# Side-chain swaps in a minibinder against a helix-turn-helix protein

The target is a putative DNA-binding helix-turn-helix protein from Candidatus Terasakiella magnetica.

Target sequence: MNKGEFIKIAQFLTGEKEKWLDQMHVLTQISKPHLVSYGKGERDIPNVHALFLRHMYYLLKVYPDLYVDLNVLMRKPVTCDETLPNYKDISQKTALLGKIKSLEQQLRKIHRLSDIDKSNDD

Starting binder: QEEEEEEGSSSLSEKKRRAIAALLSLIIHFRAYNRGEISYDEFMQFYQRLLKNNPDIAKYLLKQ

Predicted complex (target, then binder):
Amino acid sequence: MNKGEFIKIAQFLTGEKEKWLDQMHVLTQISKPHLVSYGKGERDIPNVHALFLRHMYYLLKVYPDLYVDLNVLMRKPVTCDETLPNYKDISQKTALLGKIKSLEQQLRKIHRLSDIDKSNDD
Amino acid sequence: QEEEEEEGSSSLSEKKRRAIAALLSLIIHFRAYNRGEISYDEFMQFYQRLLKNNPDIAKYLLKQ
């Protein structure tokens, strides 16, 4: 992935032509220095980051309604350890955050099961 | 995929729900990977399962 493709996807995902950095950081949790370097072409974009960005680009092209949910995820870091914004207009945010919490619990369960499977290698 | 197979509204609604769940799952795993909460191998195992469940996405990405 070159800097041109990266910038195109960053602008598309955030809806920002110039000020995409903060939203890209919130969405991806990639450090802002790395994101700046990707946009300047000063750092190679790891395969995992390229796969994610292309995957997101494809999804939003096929399912543009997902942009609403993506905007919620980009406005603030949504983690299980972060305090949520003080409330209002909250029903959609609450449903999304409930889904995130459920998926994070499933992630932790899968992580523990993978460790068990590896120890059963014999 | 060129068939415009978006006829049934309940079928389309279910496709949208699955797409939302896949979107959320991908974002959460990718964030966890970048925060060091899961390994590269753990993310790639998840991602390979995601692609197996979404073959249209796999075809698009292979054209890269």
């Amino acid at each position: 992935m070159n800097k041109g493709e990266f910038i195109k996807i960053a602008q598309f995902l955030t809806g920002e032509k110039e000020k995409w950095l903060d939203q890209m950081h919130v969405l991806t949790q990639i450090s802002k220095p790395h994101l700046v370097s990707y946009g300047k072409g000063e750092r190679d974009i790891p395969n995992v980051h390229a796969l994610f960005l292309r995957h997101m680009y494809y999804l939003l092209k096929v399912y543009p309604d997902l942009y609403v949910d993506l905007n919620v995820l980009m406005r603030k870091p949504v983690t299980c350890d972060e305090t949520l914004p003080n409330y209002k207009d909250i029903s959609q945010k609450t449903a999304l955050l409930g889904k995130i919490k459920s998926l994070e619990q499933q992630l932790r369960k899968i992580h523990r099961l993978s460790d068990i499977d590896k120890s059963n290698d014999d | 995929q060129e068939e415009e197979e978006e006829e049934g509204s309940s079928s389309l609604s279910e496709k949208k729900r699955r797409a939302i769940a896949a979107l959320l799952s991908l974002i959460i795993h990718f964030r966890a990977y970048n925060r060091g909460e899961i390994s590269y191998d753990e993310f790639m195992q998840f991602y390979q399962r995601l692609l197996k469940n979404n073959p249209d996405i796999a075809k698009y990405l292979l054209k890269q």

All structures and binding changes here come from computed predictions, not measurements.

## 1. Tyr40→Glu and Asp56→Phe

In the starting binder, our current lead, Tyr40 rests on target Val48 and Asp56 grazes target Tyr58. Put simply, these swaps are predicted to leave the binder sticking about as before, so the lead stays.

Glu40 still reaches target Val48, and Phe56 only brushes target Tyr63. Position 40 apparently manages without an aromatic ring.

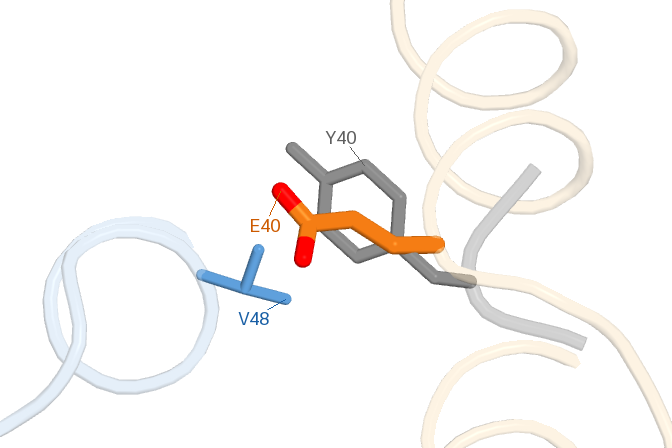
Tyr40→Glu beside target Val48, with the old side chain gray, the new one orange and target residues blue. Only one of the repeated predictions is pictured each time, with dashes for its possible hydrogen bonds; the text goes by what most predictions agree on, which may be fewer bonds.

## 2. Ile20→Met and Leu51→Phe

Binder Ile20 lies against target Leu66, while Leu51 hardly reaches target His55. Bearing these swaps, the binder is expected to bind less strongly.

Met20 adds target Asp69 and Phe51 settles against His55, but binder Leu24 and Leu26 lose target Leu73 and His55, respectively. The new side chains may disturb their neighbors' fit.

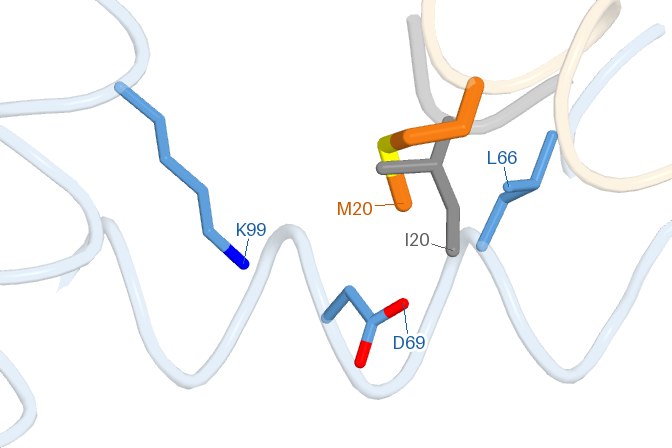
Ile20→Met with target Leu66, Asp69 and Lys99.

## 3. Phe30→Leu and Asn34→Leu

On the binder's first helix, Phe30 nestles among target Thr28, Ile30, Val48, His49 and Phe52. Asn34 touches target Gln29 and hydrogen-bonds to His49 and the Thr28 backbone. With both leucines, the modelled complex seems far more loosely bound.

No reliable binding arrangement emerges, so there are no new contacts to read. Leucine offers neither a broad ring nor a polar amide, and either loss could matter.

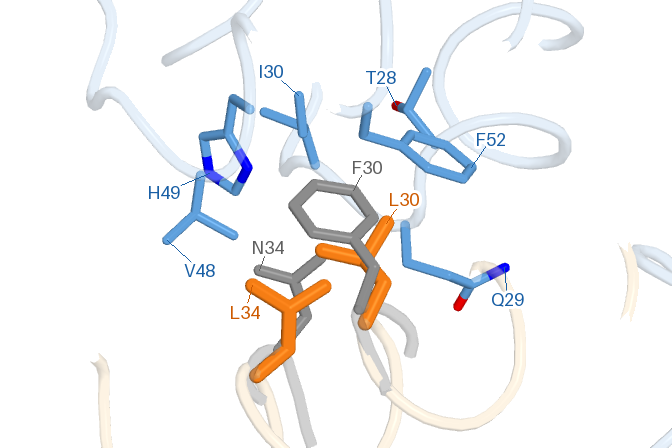
Phe30→Leu and Asn34→Leu with target Thr28, Gln29, Ile30, Val48, His49 and Phe52.

## 4. Lys16→Arg and Leu61→Ile

Binder Lys16 forms a salt bridge with target Asp65, and Leu61 leans on target Arg54. Applied to this binder, the pair is predicted to be roughly neutral, and it is not kept.

Arg16 pairs with target Asp69 instead, while Ile61 touches target Arg54 and His55. Trading one salt bridge for another plausibly changes little.

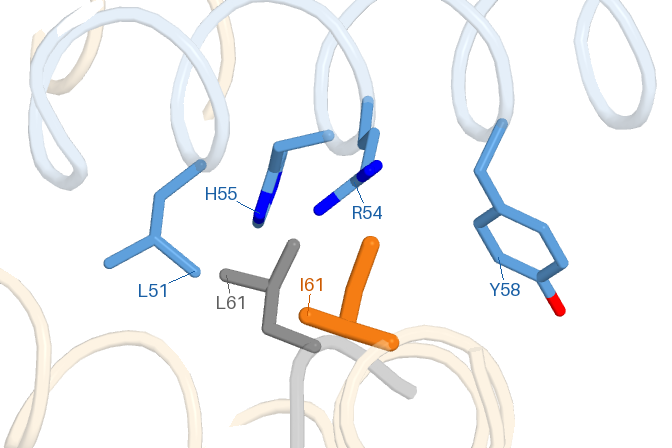
Leu61→Ile with target Leu51, Arg54, His55 and Tyr58.

## 5. Leu51→Ile and Tyr60→Asp

Binder Leu51 skims target His55, and Tyr60, on the third helix, meets target Tyr58. The predicted effect on binding: probable impairment.

Both new residues keep those partners, but binder Ile57 loses Tyr58 and binder Arg31 loses hydrogen bonds to the target backbone. A small, charged aspartate is probably a poorer neighbor for an aromatic ring.

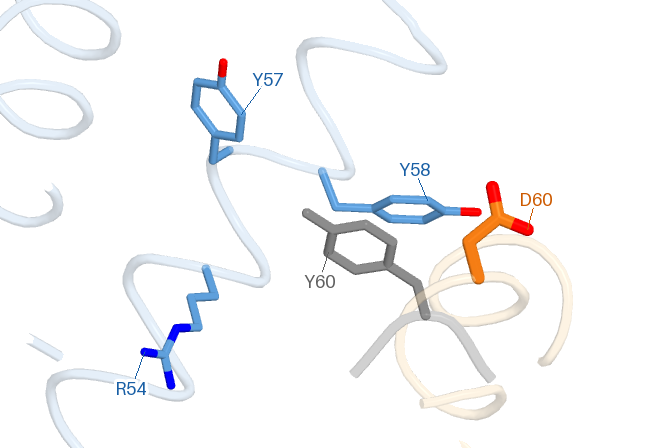
Tyr60→Asp with target Arg54, Tyr57 and Tyr58.

## 6. Asn34→Asp and Ile38→Lys

Binder Asn34 hydrogen-bonds to target Thr28 and His49, while Ile38 sits in a binder loop without lasting target contact. Put simply, the swaps make the modelled binder stick less tightly.

The binder shifts, Asp34 only grazes target Gln29 and His49, and Lys38 finds no partner. Aspartate cannot donate a hydrogen bond to a backbone carbonyl, which may explain the decline.

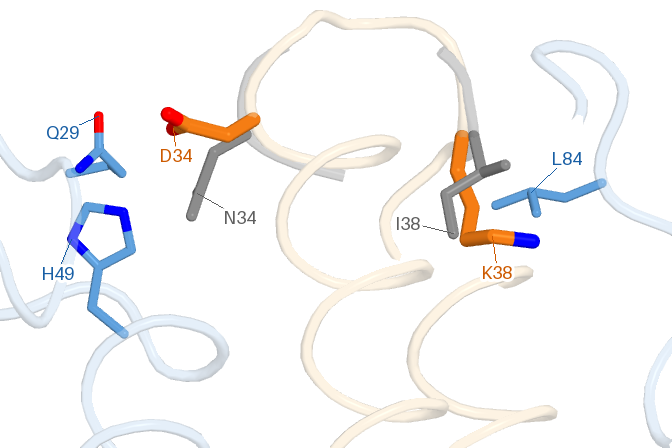
Asn34→Asp and Ile38→Lys near target Gln29, His49 and Leu84, with the old binder overlaid on the new pose.

## 7. Tyr33→Phe and Asn34→His

Binder Tyr33 covers target Val48, next to Asn34 and its bonds to target Thr28 and His49. With these swaps, the predicted complex seems more loosely bound.

Phe33 keeps Val48, but the binder moves and His34 bonds to the target's Gln29 backbone instead. Being polar seems insufficient here; geometry probably matters too.

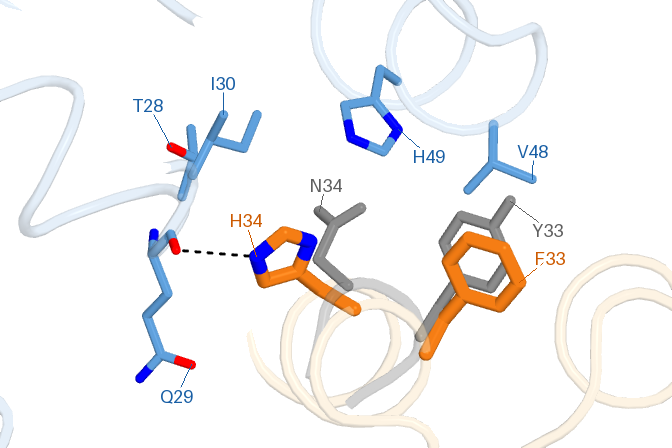
Asn34→His and Tyr33→Phe, overlaid on the new pose, with target Thr28, Gln29, Ile30, Val48 and His49.

## 8. Ala21→Tyr and Leu61→Gln

Binder Ala21 just reaches target Leu103, and Leu61 rests on target Arg54. Applied to this binder, the swaps are predicted to be detrimental.

Tyr21 finds no stable contact, and Gln61 moves to target Leu51 as the binder repositions. Added bulk at 21 or lost hydrophobic packing at 61 could be responsible.

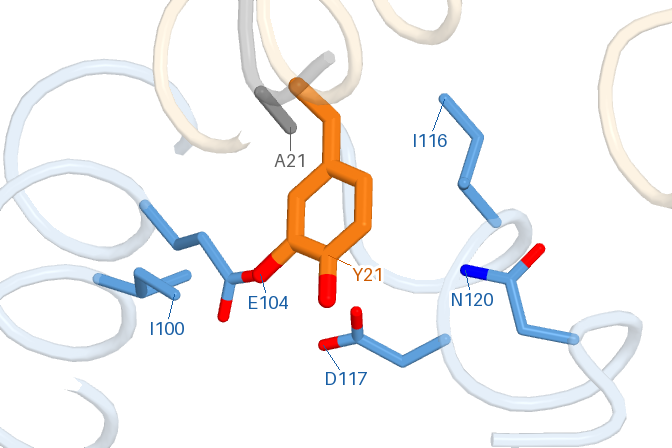
Ala21→Tyr, overlaid on the new pose, with target residues including Ile100 and Glu104.

## 9. Ile38→Trp and Tyr47→Phe

Binder Ile38 has no regular partner. Tyr47, on the second helix, lies against target Leu51 and His55 and hydrogen-bonds to the latter. The predicted effect on binding: probable impairment, and a large one.

Phe47 keeps the packing but lacks the bonding hydroxyl. Trp38 reaches target Leu107 and His111, while binder Ile28 loses target Leu103 and Glu104. Either the missing bond or the bulky indole could be costly.

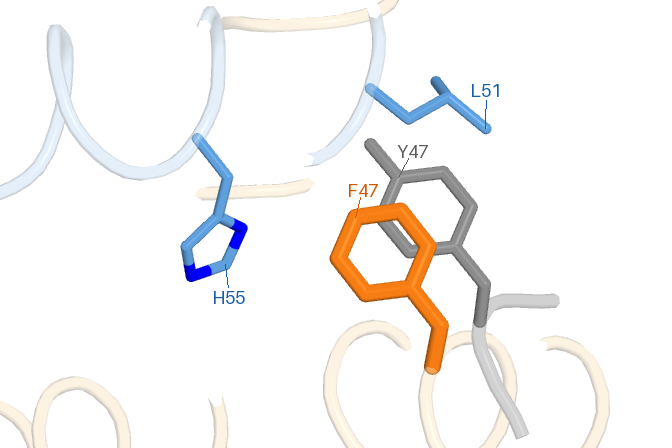
Tyr47→Phe with target Leu51 and His55.

## 10. Arg31→Tyr and Met44→Phe

Binder Arg31 hydrogen-bonds to the target backbone at Val26, Leu27 and Leu73, while Met44 brushes target Val48 and Leu51. Bearing these swaps, the binder is predicted to bind much less strongly.

Of those bonds, Tyr31 retains only the one to Leu27. Phe44 has no steady partner, and the binder shifts. A hydroxyl probably cannot replace arginine's spread of donors.

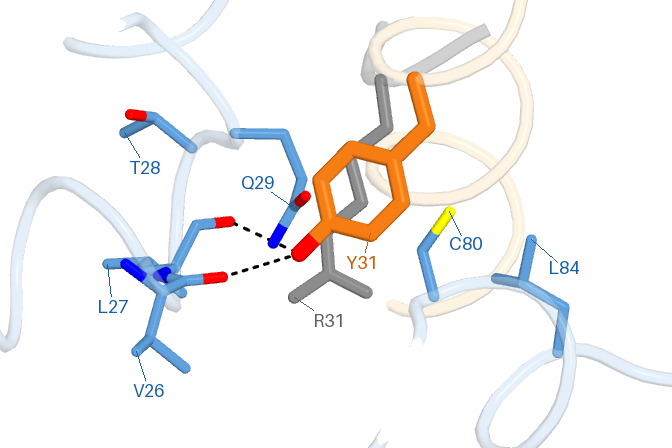
Arg31→Tyr, overlaid on the new pose, with target residues including Val26, Leu27, Thr28 and Gln29.

## 11. Tyr47→Lys and Ile57→Leu

Binder Tyr47 engages target Leu51 and His55, and Ile57 fits against target His55, Tyr58 and Leu59. With these swaps, the computed complex seems more loosely bound.

In the shifted pose, Lys47 scarcely reaches tyrosine's partners and Leu57 holds only Leu59. Both swaps loosen the hold on target His55, a likely cause.

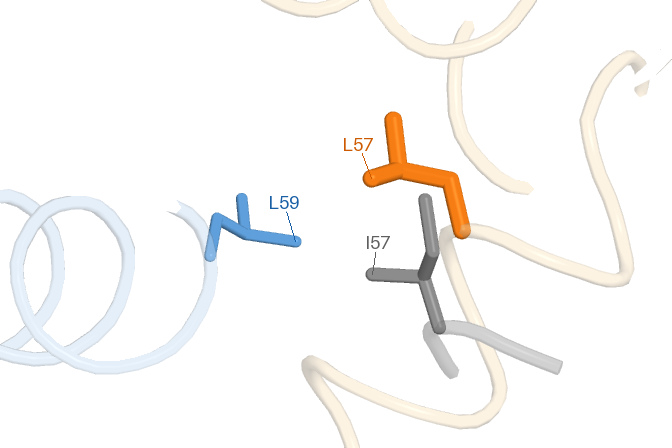
Ile57→Leu, overlaid on the new pose, with target Leu59.

## 12. Arg31→Val and Leu50→Asp

Binder Arg31 bonds to the target backbone, and Leu50 presses on target His55. Applied to this binder, the pair is predicted to be strongly detrimental.

The binder moves, Val31 touches only target Gln29, and Asp50 disengages. Valine's side chain cannot hydrogen-bond and aspartate offers little hydrophobic surface, so both may contribute.

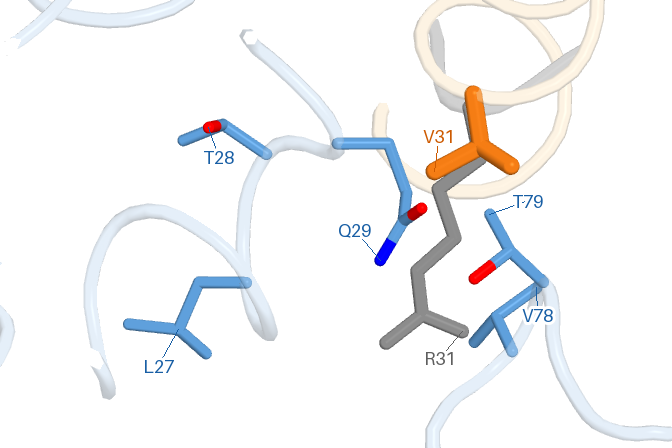
Arg31→Val, overlaid on the new pose, with target residues including Leu27, Thr28 and Gln29.

## 13. Ile28→Asn and Arg31→Lys

Binder Ile28 contacts target Ile100, Leu103, Glu104 and Leu107, a helical turn from Arg31 and its backbone bonds. Put simply, this candidate is expected to stick less tightly.

The pose changes, with Asn28 meeting target Val78 and Lys31 bonding to the target's Met74 backbone instead. Keeping the positive charge does not preserve arginine's network here, and losing isoleucine's packing may also hurt.

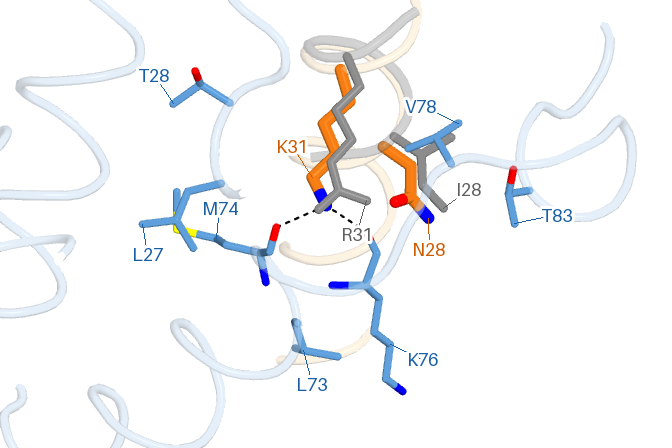
Arg31→Lys and Ile28→Asn, overlaid on the new pose, with target residues including Leu27, Leu73, Met74 and Val78.

## 14. Asn34→Phe and Leu50→Phe

Binder Asn34 links target Thr28 and His49, and Leu50 sits against target His55. Bearing both phenylalanines, the binder is computed to bind far less strongly.

The binder shifts and both rings make only glancing contact. These sites may lack room for them, and the amide's hydrogen bonds are gone too.

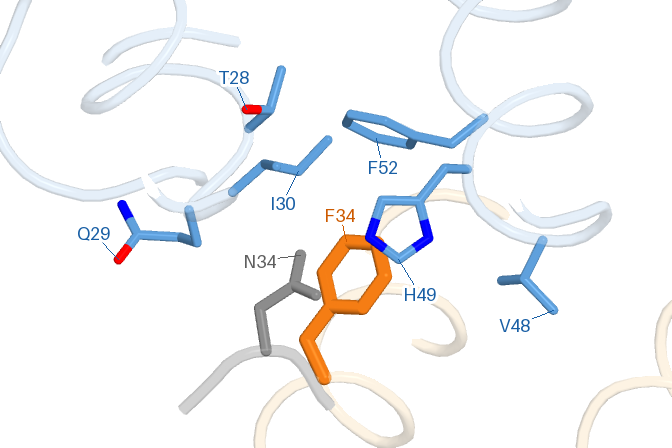
Asn34→Phe with target Thr28, Gln29, Ile30, Val48, His49 and Phe52.

## 15. Ile20→Arg and Leu24→Tyr

On the binder's first helix, Ile20 touches target Leu66, and Leu24 touches target Leu73, Ile100 and Leu103. With these swaps, the modelled complex seems more tightly bound, and this candidate becomes the current lead.

Arg20 keeps Leu66 and forms a salt bridge with target Asp69. Tyr24 hydrogen-bonds to the same aspartate while retaining Leu73 and Leu103. The likely benefit is that polar tips satisfy the acid while the carbon-rich portions still pack, though neither swap is tested alone.

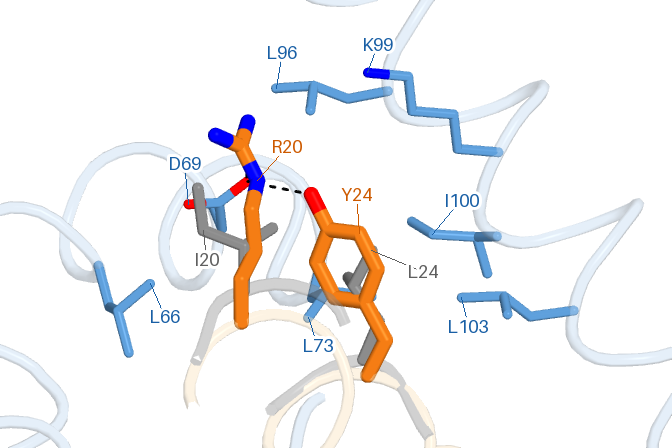
Leu24→Tyr and Ile20→Arg with target residues including Leu66, Asp69, Leu73 and Leu103.

## 16. Asn34→Trp and Phe46→His

In the new lead, Asn34 still bonds to target Thr28 and His49, and Phe46 rests on target His111. The predicted effect on binding: probable impairment.

Trp34 bonds to the target's Gln29 backbone and lies against Gln29, Ile30 and His49, while binder His46 has no lasting contact. The added surface apparently fails to repay what is lost.

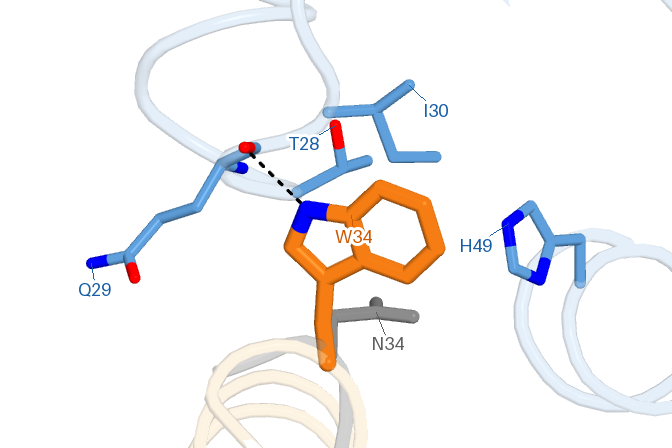
Asn34→Trp, overlaid on the new pose, with target Thr28, Gln29, Ile30 and His49.

## 17. Ala19→Trp and Tyr60→Lys

Binder Ala19 abuts target Tyr63, and Tyr60 meets target Tyr58. Put simply, the swaps are predicted to make the binder stick less tightly.

Trp19 spreads over target Leu59, Val62 and Tyr63, and Lys60 trades Tyr58 for Val62. Binder Arg20, Leu26 and Leu50 all lose some packing, suggesting that the new contacts displace useful ones.

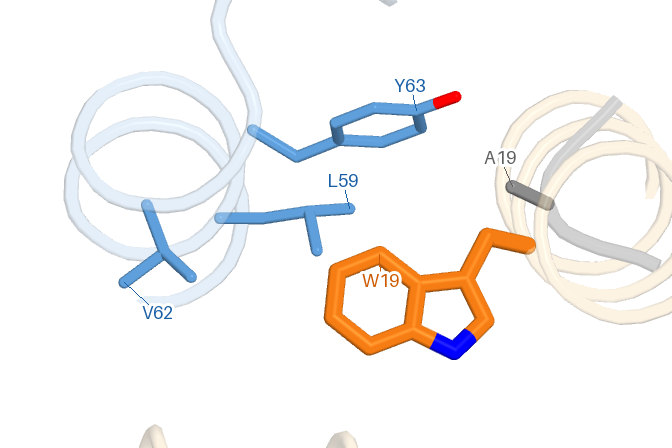
Ala19→Trp, overlaid on the new pose, with target Leu59, Val62 and Tyr63.

## 18. Asp56→Asn and Ile57→Val

On the binder's third helix, Asp56 grazes target Tyr58, and Ile57 contacts target His55, Tyr58 and Leu59. Bearing these swaps, the binder is predicted to bind more strongly, and it takes over as the current lead.

Asn56 remains peripheral, Val57 gives up Leu59, and binder Tyr60 gains target Arg54. The contacts do not clearly explain the improvement.

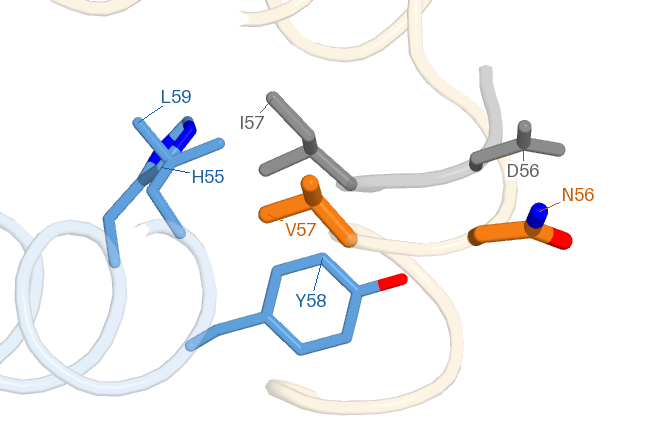
Ile57→Val and Asp56→Asn with target His55, Tyr58 and Leu59.

## 19. Glu7→Phe and Arg35→Gln

Binder Glu7 lies in a loop with no steady target partner, and Arg35 touches and hydrogen-bonds to target Gln29. With these swaps, the modelled complex seems about as tightly bound, so the lead stays.

Gln35 preserves both interactions and Phe7 remains unengaged. Position 35 probably does not need a charge.

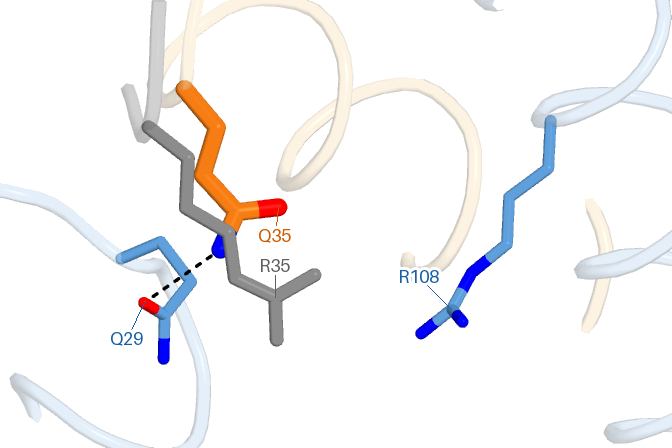
Arg35→Gln with target Gln29 and Arg108.

## What this target wants

The best design is candidate 18, carrying Ile20→Arg, Leu24→Tyr, Asp56→Asn and Ile57→Val. Its predicted binding is far better than the starting binder's.

Final sequence: QEEEEEEGSSSLSEKKRRARAALYSLIIHFRAYNRGEISYDEFMQFYQRLLKNNPNVAKYLLKQ

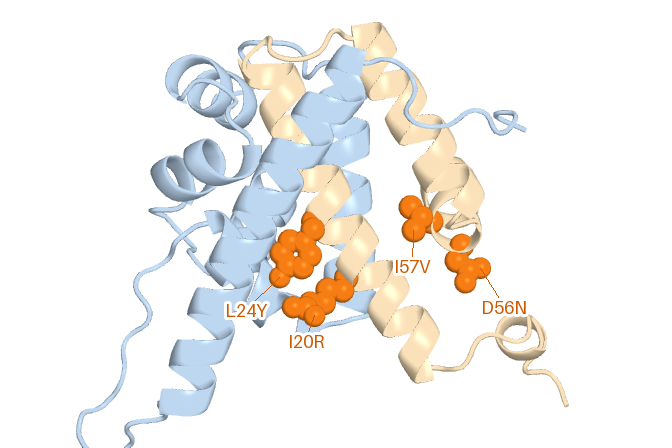
The final complex, with the target pale blue, the binder pale orange and side chains changed from the start as orange spheres.

Every candidate pairs two swaps, so preferences at single positions are inferences. The predictions favor a hydrophobic first-helix face, with binder Leu23, Leu26, Ile27 and Phe30 covering the area around target Phe52 and Met56. Beside it, they favor side chains that both pack and bond to target Asp69, as binder Arg20 and Tyr24 do.

They also favor keeping specific hydrogen bonds: binder Arg31 to the target backbone, Asn34 to target Thr28 and His49, and Tyr47 to target His55. Every candidate replacing one of these residues fares worse. Around target His55 and Tyr58, the favored binder combination is aliphatic Leu50 and Val57, neutral Asn56 and aromatic Tyr60.

Binder positions 7, 16, 35 and 40 appear to tolerate the swaps tried. The predictions discourage charges at binder positions 50 and 60, and large rings at 19, 21 or 38, where added bulk accompanies the loss of existing contacts.